# Editing a minibinder against an Arsenicicoccus SRPBCC family protein

Target sequence: MHELPGTVSHDDGLTLTVTRDLSIPVEELWSWITEPDRTAQWYGPWSGDGRVGATVQVTMTSEEGSPTMGMRITECSPPHRLGLASEAPPPFAWPLALQCAKSEGGSSITLHHTQIPAEMSLGDIGPGWEFYLDHLVCAIEGREAPPFEDYVQDLAEPYASHA

Starting binder: MKEKYTANEIVDLYEEGKITQEQFIKLINEYAQRSFKKNRFYDYLHEIAVYLYRQSEKLSEKEKQEIIEFIIKLVKSER

In silico complex, binder last:
């Protein structure tokens, strides 16, 4: 069963926000978004110098051909905030932030994807982030996540109509 | 010109000077439309190629060239 669509806001472009709750401590959640062997289980492995200002190479294993993309680390405040941006030219810089917080049940993670051009359909973006965050939760919990096709079927139209 | 080029062929033709920038923009958009797969997370090439095609008249030559160079890098990253 998929989560309801994330939150869309209008500021300087579109911002997509997606949140998941987890039963693990925030320090453990942080390891799932920063250690390459763990990111490989839900998003893809990465390599390089993992410090602010450096660019890491992320292999997107769920994409056809497993392309590698350079992502610059813009913020890193363990165990709470990881900021990233792609090497793509504007408007495709894809400013991303992953915010980890302690919660009553353990922890939560919030993804922010900002500065999405208004011309882009969120039906092409939103289902993907819902998919990846569900895969993170499922990897942590040791279970299989639904295939991406289910997210497109259920969420592409709802996301496209939010803009 | 054949009717359906692959992304790699389009990049090679462009880098060899056999097609113009305008032809590159059109062809990569047509490739992206044919290759979009609903069962994939995000098709980065699709989004960028469609944006470039639709916005090409508003973009400066510098902006178009930066986007084209990124498309080429993206296509080559799969080689």
């Amino acid at each position: 069963m998929h989560e309801l669509p994330g939150t869309v806001s209008h500021d300087d472009g579109l911002t997509l926000t997606v949140t998941r709750d987890l039963s693990i401590p925030v320090e453990e959640l942080w390891s799932w978004i920063t250690e390459p062997d763990r990111t490989a289980q839900w998003y893809g492995p990465w390599s390089g110098d993992g410090r602010v200002g450096a660019t890491v190479q992320v292999t997107m294993t769920s994409e056809e051909g497993s392309p590698t993309m350079g992502m610059r680390i813009t913020e890193c405040s363990p165990p709470h905030r990881l900021g990233l941006a792609s090497e793509a030219p504007p408007p495709f810089a894809w400013p991303l932030a992953l915010q980890c917080a302690k919660s009553e049940g353990g922890s939560s993670i919030t993804l922010h994807h900002t500065q999405i051009p208004a011309e882009m359909s969120l039906g092409d973006i939103g289902p993907g982030w819902e998919f990846y965050l569900d895969h993170l939760v499922c990897a942590i919990e040791g279970r299989e996540a639904p295939p991406f096709e289910d997210y497109v079927q259920d969420l592409a139209e709802p996301y496209a109509s939010h803009a | 010109m054949k009717e359906k080029y692959t992304a790699n062929e389009i990049v090679d033709l462009y880098e060899e000077g056999k097609i113009t920038q305008e032809q590159f923009i059109k062809l990569i958009n047509e490739y992206a439309q044919r290759s979009f797969k609903k069962n994939r997370f995000y098709d980065y090439l699709h989004e960028i190629a469609v944006y470039l095609y639709r916005q090409s008249e508003k973009l400066s030559e510098k902006e178009k060239q930066e986007i084209i160079e990124f498309i080429i890098k993206l296509v080559k990253s799969e080689r």

Every structure and binding outcome here is computed; none is measured.

## Isoleucine 48 to tyrosine

Q: The starting binder has no reliable pose, so its contacts are unknown. What does tyrosine at 48, in helix 3, do to predicted affinity?

A: It raises it greatly, and this mutant becomes the incumbent, the design that receives further edits. Tyr48 meets target Ala88, Pro89 and Phe92 and hydrogen-bonds to the Pro89 backbone, probably anchoring the binder on that loop.

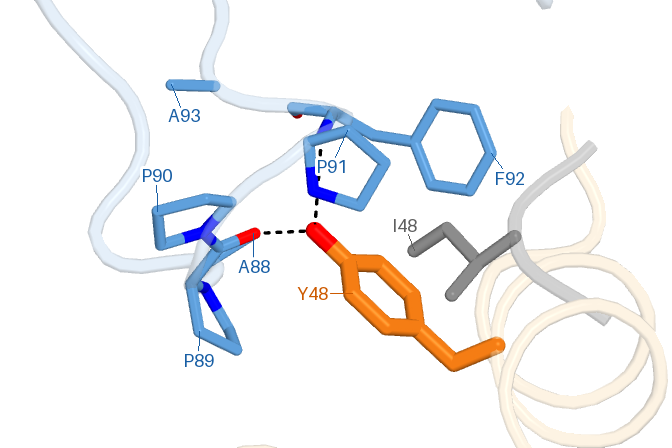
Isoleucine 48 to tyrosine beside target Pro89 and Phe92, with the old side chain gray, the new orange and the target blue. Only one of the repeated predictions is pictured each time, with dashes for its possible hydrogen bonds; the text follows the consensus of the predictions, so the two can differ.

## Lysine 37 to isoleucine, tyrosine 42 to leucine, tyrosine 48 to phenylalanine

Q: Binder Lys37 in helix 2 forms a salt bridge with target Glu64, loop residue Tyr42 touches target Trp94 and Ile125, and Tyr48 holds the target's Pro89 loop. Suppose all three change: what happens to binding?

A: It likely weakens sharply, and no dependable pose remains. Losing a charge and both hydroxyls may contribute, but their effects cannot be separated.

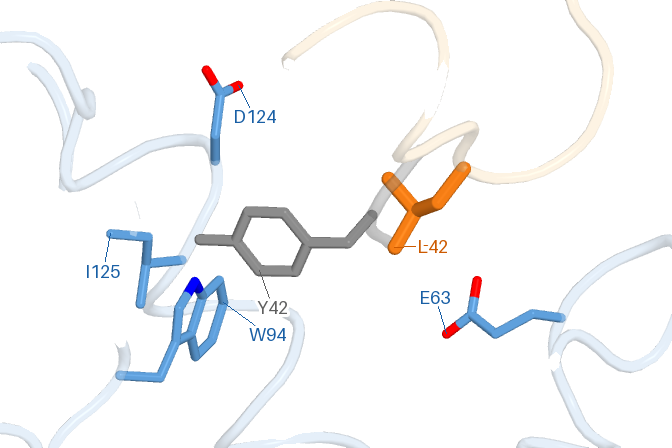
Tyrosine 42 to leucine, overlaid on the earlier pose near target Trp94 and Ile125.

## Tyrosine 48 to alanine

Q: Binder Tyr48 spans target Ala88, Pro89 and Phe92. Does alanine here hurt binding?

A: Yes, predicted binding falls. Ala48 reaches only Phe92. Binder Tyr44 and Ile67 also meet that ring now, apparently without compensating in this setting.

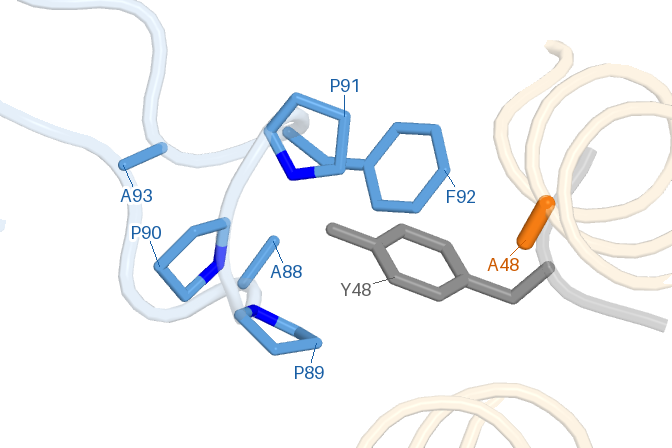
Tyrosine 48 to alanine beside target Pro89 and Phe92.

## Tyrosine 42 to alanine, tyrosine 44 to leucine, glutamate 47 to aspartate

Q: Binder Tyr42 touches target Trp94 and Ile125; in helix 3, Tyr44 touches target Met69 and Trp94, and Glu47 target Phe92. Do these edits push affinity up or down?

A: Down, by prediction, and the pose becomes uncertain. Shrinking all three probably leaves the hydrophobic surface poorly covered.

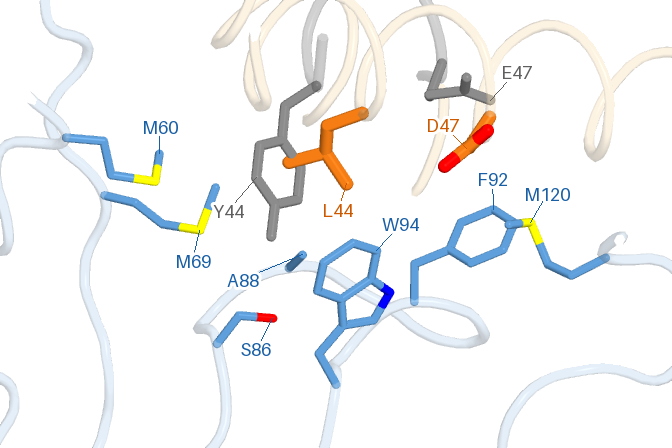
Tyrosine 44 to leucine and glutamate 47 to aspartate near target Met69, Phe92 and Trp94.

## Asparagine 39 to glycine

Q: Asn39 in the binder's loop grazes target Phe148. Does glycine here damage binding?

A: It does; modelled binding suffers. Gly39 brushes target Phe148 and Val152, and binder Phe41 gains target Glu63. These contacts do not explain the loss.

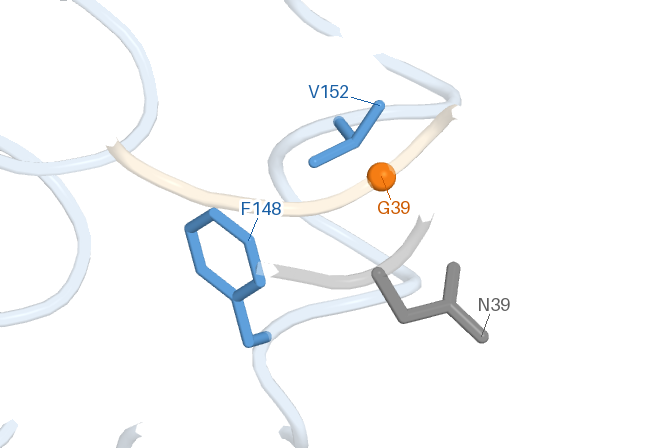
Asparagine 39 to glycine near target Phe148 and Val152.

## Tyrosine 42 to serine

Q: Binder Tyr42 rests against target Trp94 and Ile125. Does serine render the binder less effective?

A: Yes, it is predicted to be less effective. Ser42 makes a backbone hydrogen bond to target Glu63, while binder Arg40 loses its bond to target Glu64. Serine is probably too small to replace the ring's packing.

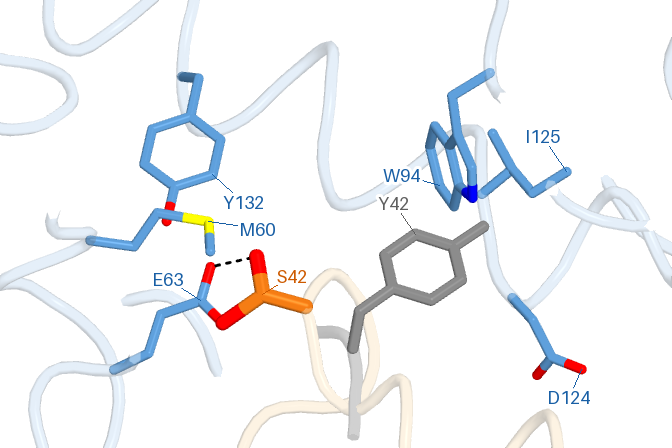
Tyrosine 42 to serine near target Glu63, Trp94 and Ile125.

## Asparagine 39 to glycine, aspartate 43 to histidine, glutamate 47 to proline

Q: Binder Asn39 skims target Phe148, loop residue Asp43 has no lasting contact, and Glu47 touches target Phe92. What do these edits do to affinity?

A: They raise predicted affinity greatly, and all three enter the incumbent. The pose shifts. His43 nestles among target Trp94, Gly128, Trp129 and Tyr132, hydrogen-bonding to Glu63 and the Ile125 backbone. Pro47 meets target Trp94, Met120 and Ile125, while Gly39 stays peripheral. Binder Phe36 gains target Phe148, Val152 and Ala156, though Lys37 loses its salt bridge. Shedding two acids plausibly suits this hydrophobic, acid-rimmed site, but no edit can be credited alone.

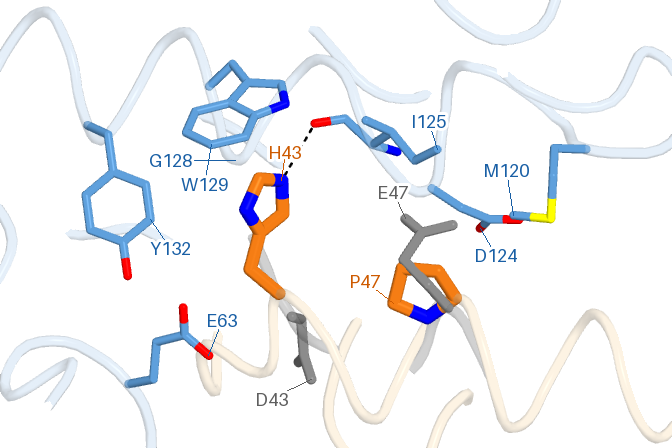
Aspartate 43 to histidine and glutamate 47 to proline near target Met120, Ile125 and Trp129, with the old binder overlaid on the new pose.

## Histidine 43 to tryptophan, tyrosine 48 to tryptophan, glutamate 78 to lysine

Q: Binder His43 fills the target's Trp129 pocket, Tyr48 lies along its Pro89 loop, and Glu78 in helix 4 touches target Gly65. If all three change, how does binding respond?

A: It likely weakens greatly. Trp43 stays in the pocket without histidine's hydrogen bonds, Trp48 keeps only target Phe92, and Lys78 still touches Gly65. The bulkier rings may fit poorly.

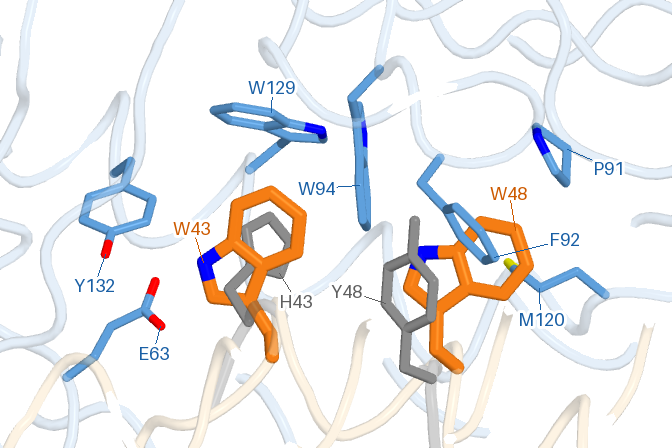
Histidine 43 and tyrosine 48, each to tryptophan, near target Phe92, Trp94 and Trp129.

## Histidine 43 to tyrosine

Q: Binder His43 bonds to target Glu63 and Ile125 and leans on Trp94. Does tyrosine here hurt binding?

A: Yes, severely in the prediction. Binder Tyr43 keeps both bonds and adds one to target Trp129, but leaves Trp94. Binder Tyr44 and Tyr48 lose bonds to target Ser86 and Pro89, suggesting that the larger ring displaces its neighbours.

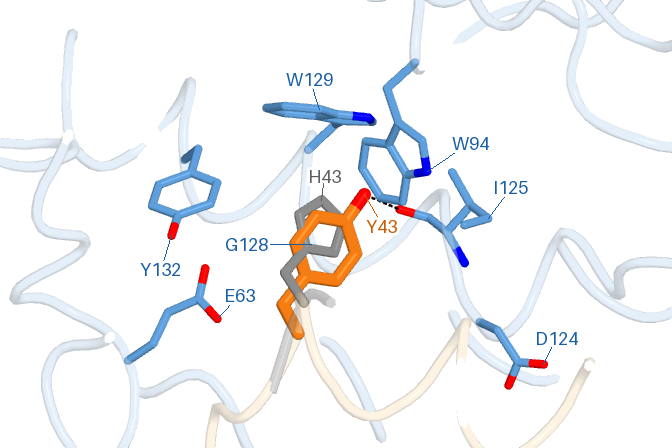
Histidine 43 to tyrosine among target Trp94, Ile125 and Trp129.

## Glutamine 55 to serine

Q: Binder Gln55 in helix 3 contacts target Glu119. Which way does serine move affinity?

A: Down, as computed. Ser55 hardly reaches Glu119, although binder Tyr51 picks it up. Side-chain length probably matters here.

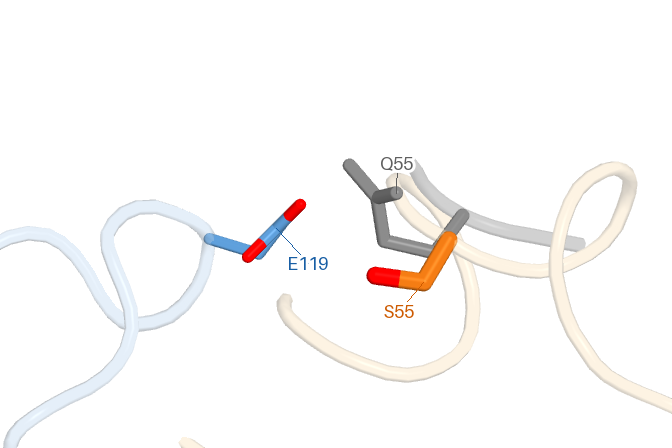
Glutamine 55 to serine beside target Glu119.

## Phenylalanine 41 to proline

Q: Binder loop residue Phe41 contacts target Ser62, Glu63, Gly128, Phe131, Tyr132 and Phe148, and pairs backbones with Glu64. Is proline damaging?

A: It is; predicted binding suffers heavily. Pro41 retains only Ser62, Phe131 and Phe148. Lacking an amide hydrogen and an aromatic ring, it probably cannot sustain the backbone bond or the packing.

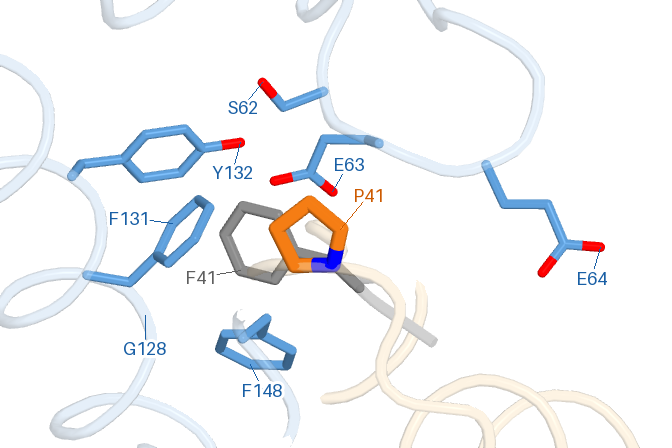
Phenylalanine 41 to proline near target Glu64, Phe131 and Phe148.

## Isoleucine 67 to methionine

Q: Binder Ile67 in helix 4 brushes target Pro89, Pro90 and Pro91. Does methionine make the binder less effective?

A: No, it is predicted to be about as effective, and the incumbent stays. Met67 finds no steady contact, so there seems little to lose here.

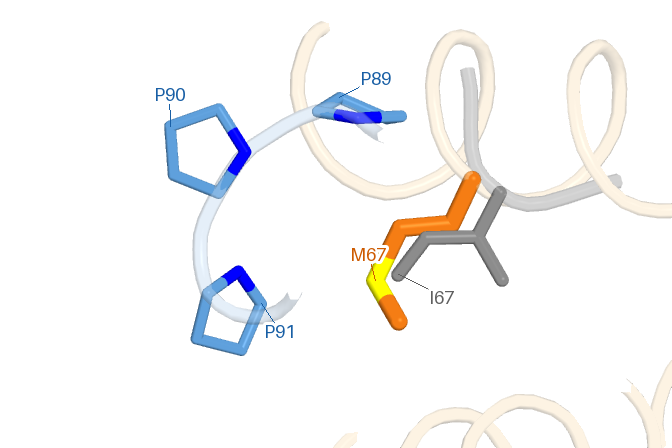
Isoleucine 67 to methionine near target Pro89, Pro90 and Pro91.

## Histidine 43 to methionine

Q: Binder His43 combines pocket packing with a bond to the target's Ile125 backbone. What does methionine do to affinity?

A: It lowers modelled affinity. Met43 fills the pocket without that bond, and binder Tyr44 loses target Ser86. Given the tyrosine result, the site seems to need histidine's shape as well as its polarity.

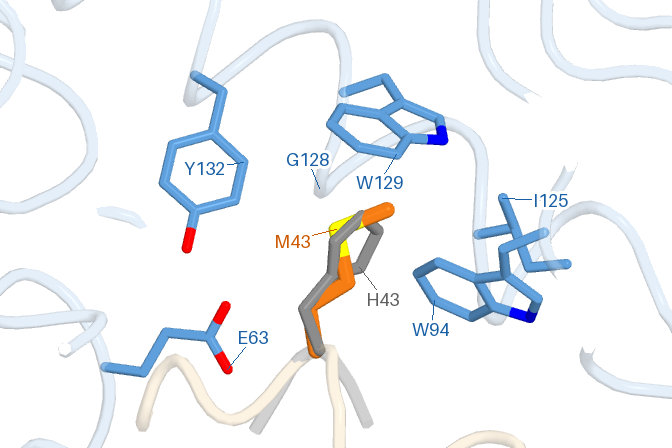
Histidine 43 to methionine among target Trp94, Ile125 and Trp129.

## Tyrosine 48 to alanine in the shifted pose

Q: Binder Tyr48 now touches target Ala88, Pro89, Phe92 and Trp94, bonding to the Pro89 and Phe92 backbones. Suppose alanine replaces it: what happens to binding?

A: It likely improves, and this mutant becomes the incumbent. Ala48 keeps only Phe92, but binder Glu66 gains target Pro89, and binder Ile67 and Phe70 gain Phe92. This edit hurt earlier; perhaps, with His43 anchoring the new pose, removing the ring lets helix 4 settle closer.

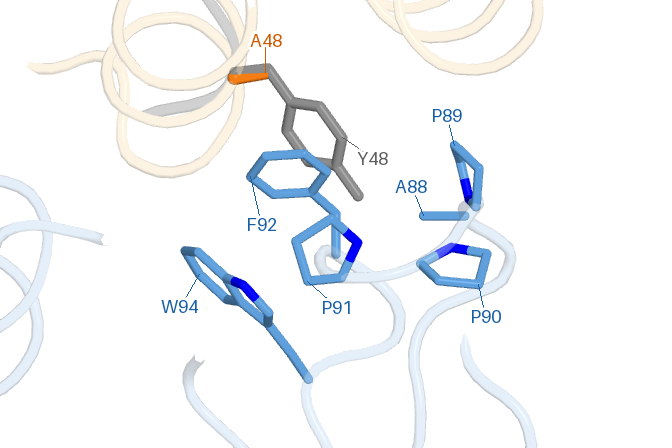
Tyrosine 48 to alanine near target Pro89, Phe92 and Trp94.

## Phenylalanine 36 to tyrosine

Q: Binder Phe36 in helix 2 covers target Phe148, Val152 and Ala156. Does adding a hydroxyl hurt?

A: No, predicted binding is essentially unchanged, and Phe36 stays. Tyr36 trades Ala156 for a bond to the target's Gly123 backbone, apparently an even exchange.

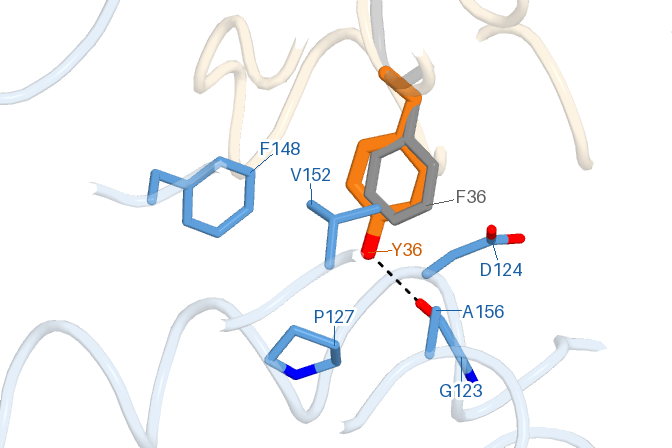
Phenylalanine 36 to tyrosine near target Gly123, Phe148 and Val152.

## Phenylalanine 41 to leucine

Q: Binder Phe41 sits against target Phe131, Tyr132 and Phe148. Does leucine send affinity up or down?

A: Neither, the prediction suggests, so Phe41 stays. Leu41 preserves those contacts and the backbone bond to target Glu64, implying that aromaticity is optional.

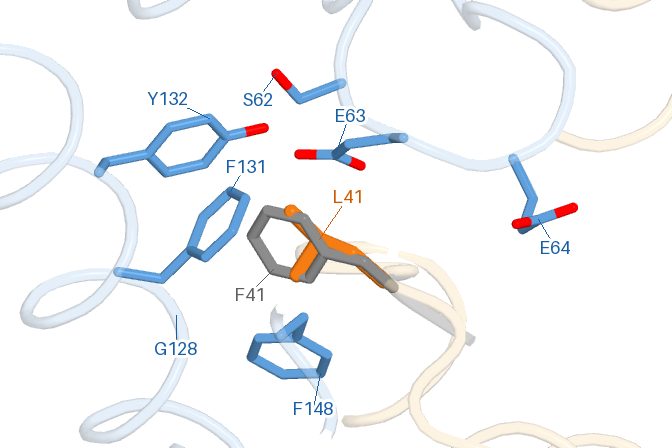
Phenylalanine 41 to leucine near target Phe131, Tyr132 and Phe148.

## Histidine 46 to leucine, isoleucine 67 to valine, phenylalanine 70 to methionine

Q: Binder His46 in helix 3 hydrogen-bonds to target Asp124, Ile67 touches target Phe92, and Phe70 covers target Met69, Ala88, Pro89 and Phe92. Do these edits damage binding?

A: They don't; computed binding holds steady, and the incumbent remains. Leu46 still touches Asp124, Val67 keeps Phe92, and Met70 keeps Pro89 and Phe92. Hydrophobic cover may suffice.

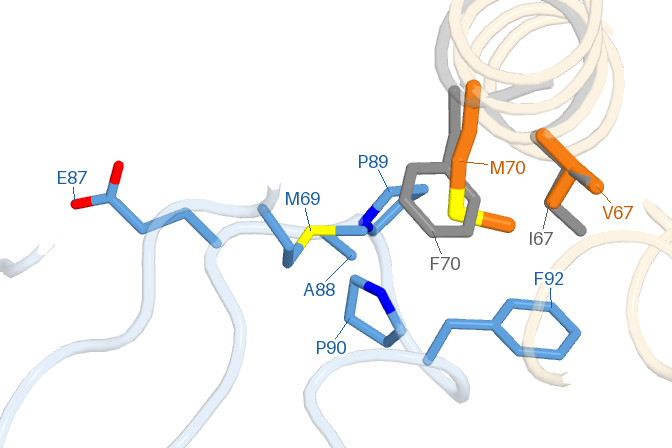
Phenylalanine 70 to methionine and isoleucine 67 to valine near target Pro89 and Phe92.

## Phenylalanine 41 to threonine, histidine 43 to asparagine, phenylalanine 70 to glutamate

Q: Binder Phe41, His43 and Phe70 meet target rings including Phe131, Trp94 and Phe92, respectively. Do these edits leave the binder less effective?

A: Yes, far less in the prediction. Thr41 merely grazes target Glu63 and Phe148, Asn43 loses target Trp94, Ile125 and Tyr132, and Glu70 keeps only target Ala88 and Pro89. The combined loss of packing is the likely cause.

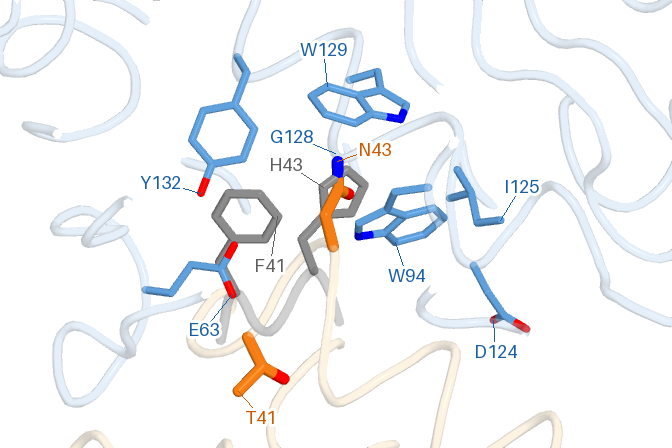
Histidine 43 to asparagine and phenylalanine 41 to threonine near target Glu63, Trp129 and Tyr132.

## What this target wants

The best design, predicted to bind far better than the start, carries asparagine 39 to glycine, aspartate 43 to histidine, glutamate 47 to proline and isoleucine 48 to alanine.

Final binder: MKEKYTANEIVDLYEEGKITQEQFIKLINEYAQRSFKKGRFYHYLHPAAVYLYRQSEKLSEKEKQEIIEFIIKLVKSER

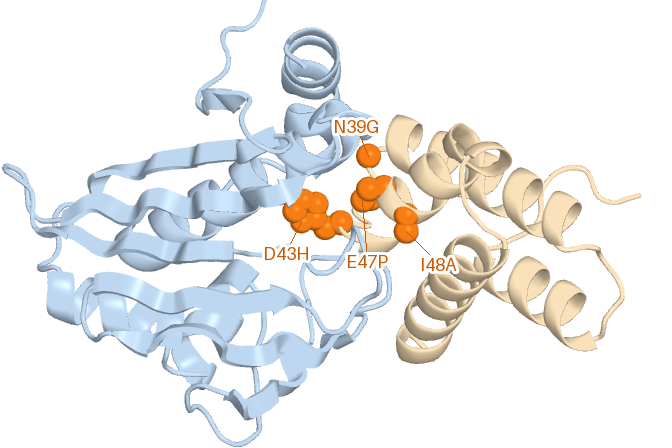
The final complex, target pale blue and binder pale orange, with side chains changed from the start as orange spheres.

The predictions favor a binder loop with histidine at 43, between target Trp94 and Trp129, and phenylalanine or leucine at 41, its backbone paired with target Glu64. Around this core, binder Tyr44 and Pro47 cover target Trp94, an aromatic ring at 36 meets target Phe148, and Gln55 reaches target Glu119. Hydrophobic residues at 67 and 70 suit the target's Phe92 loop. Position 48 depends on context: tyrosine is favored before the pose shifts, alanine afterwards.

The predictions disfavor proline at 41, tyrosine or methionine at 43, serine at 55 or (in the earlier pose) at 42, and replacing several packing residues at once with smaller polar ones.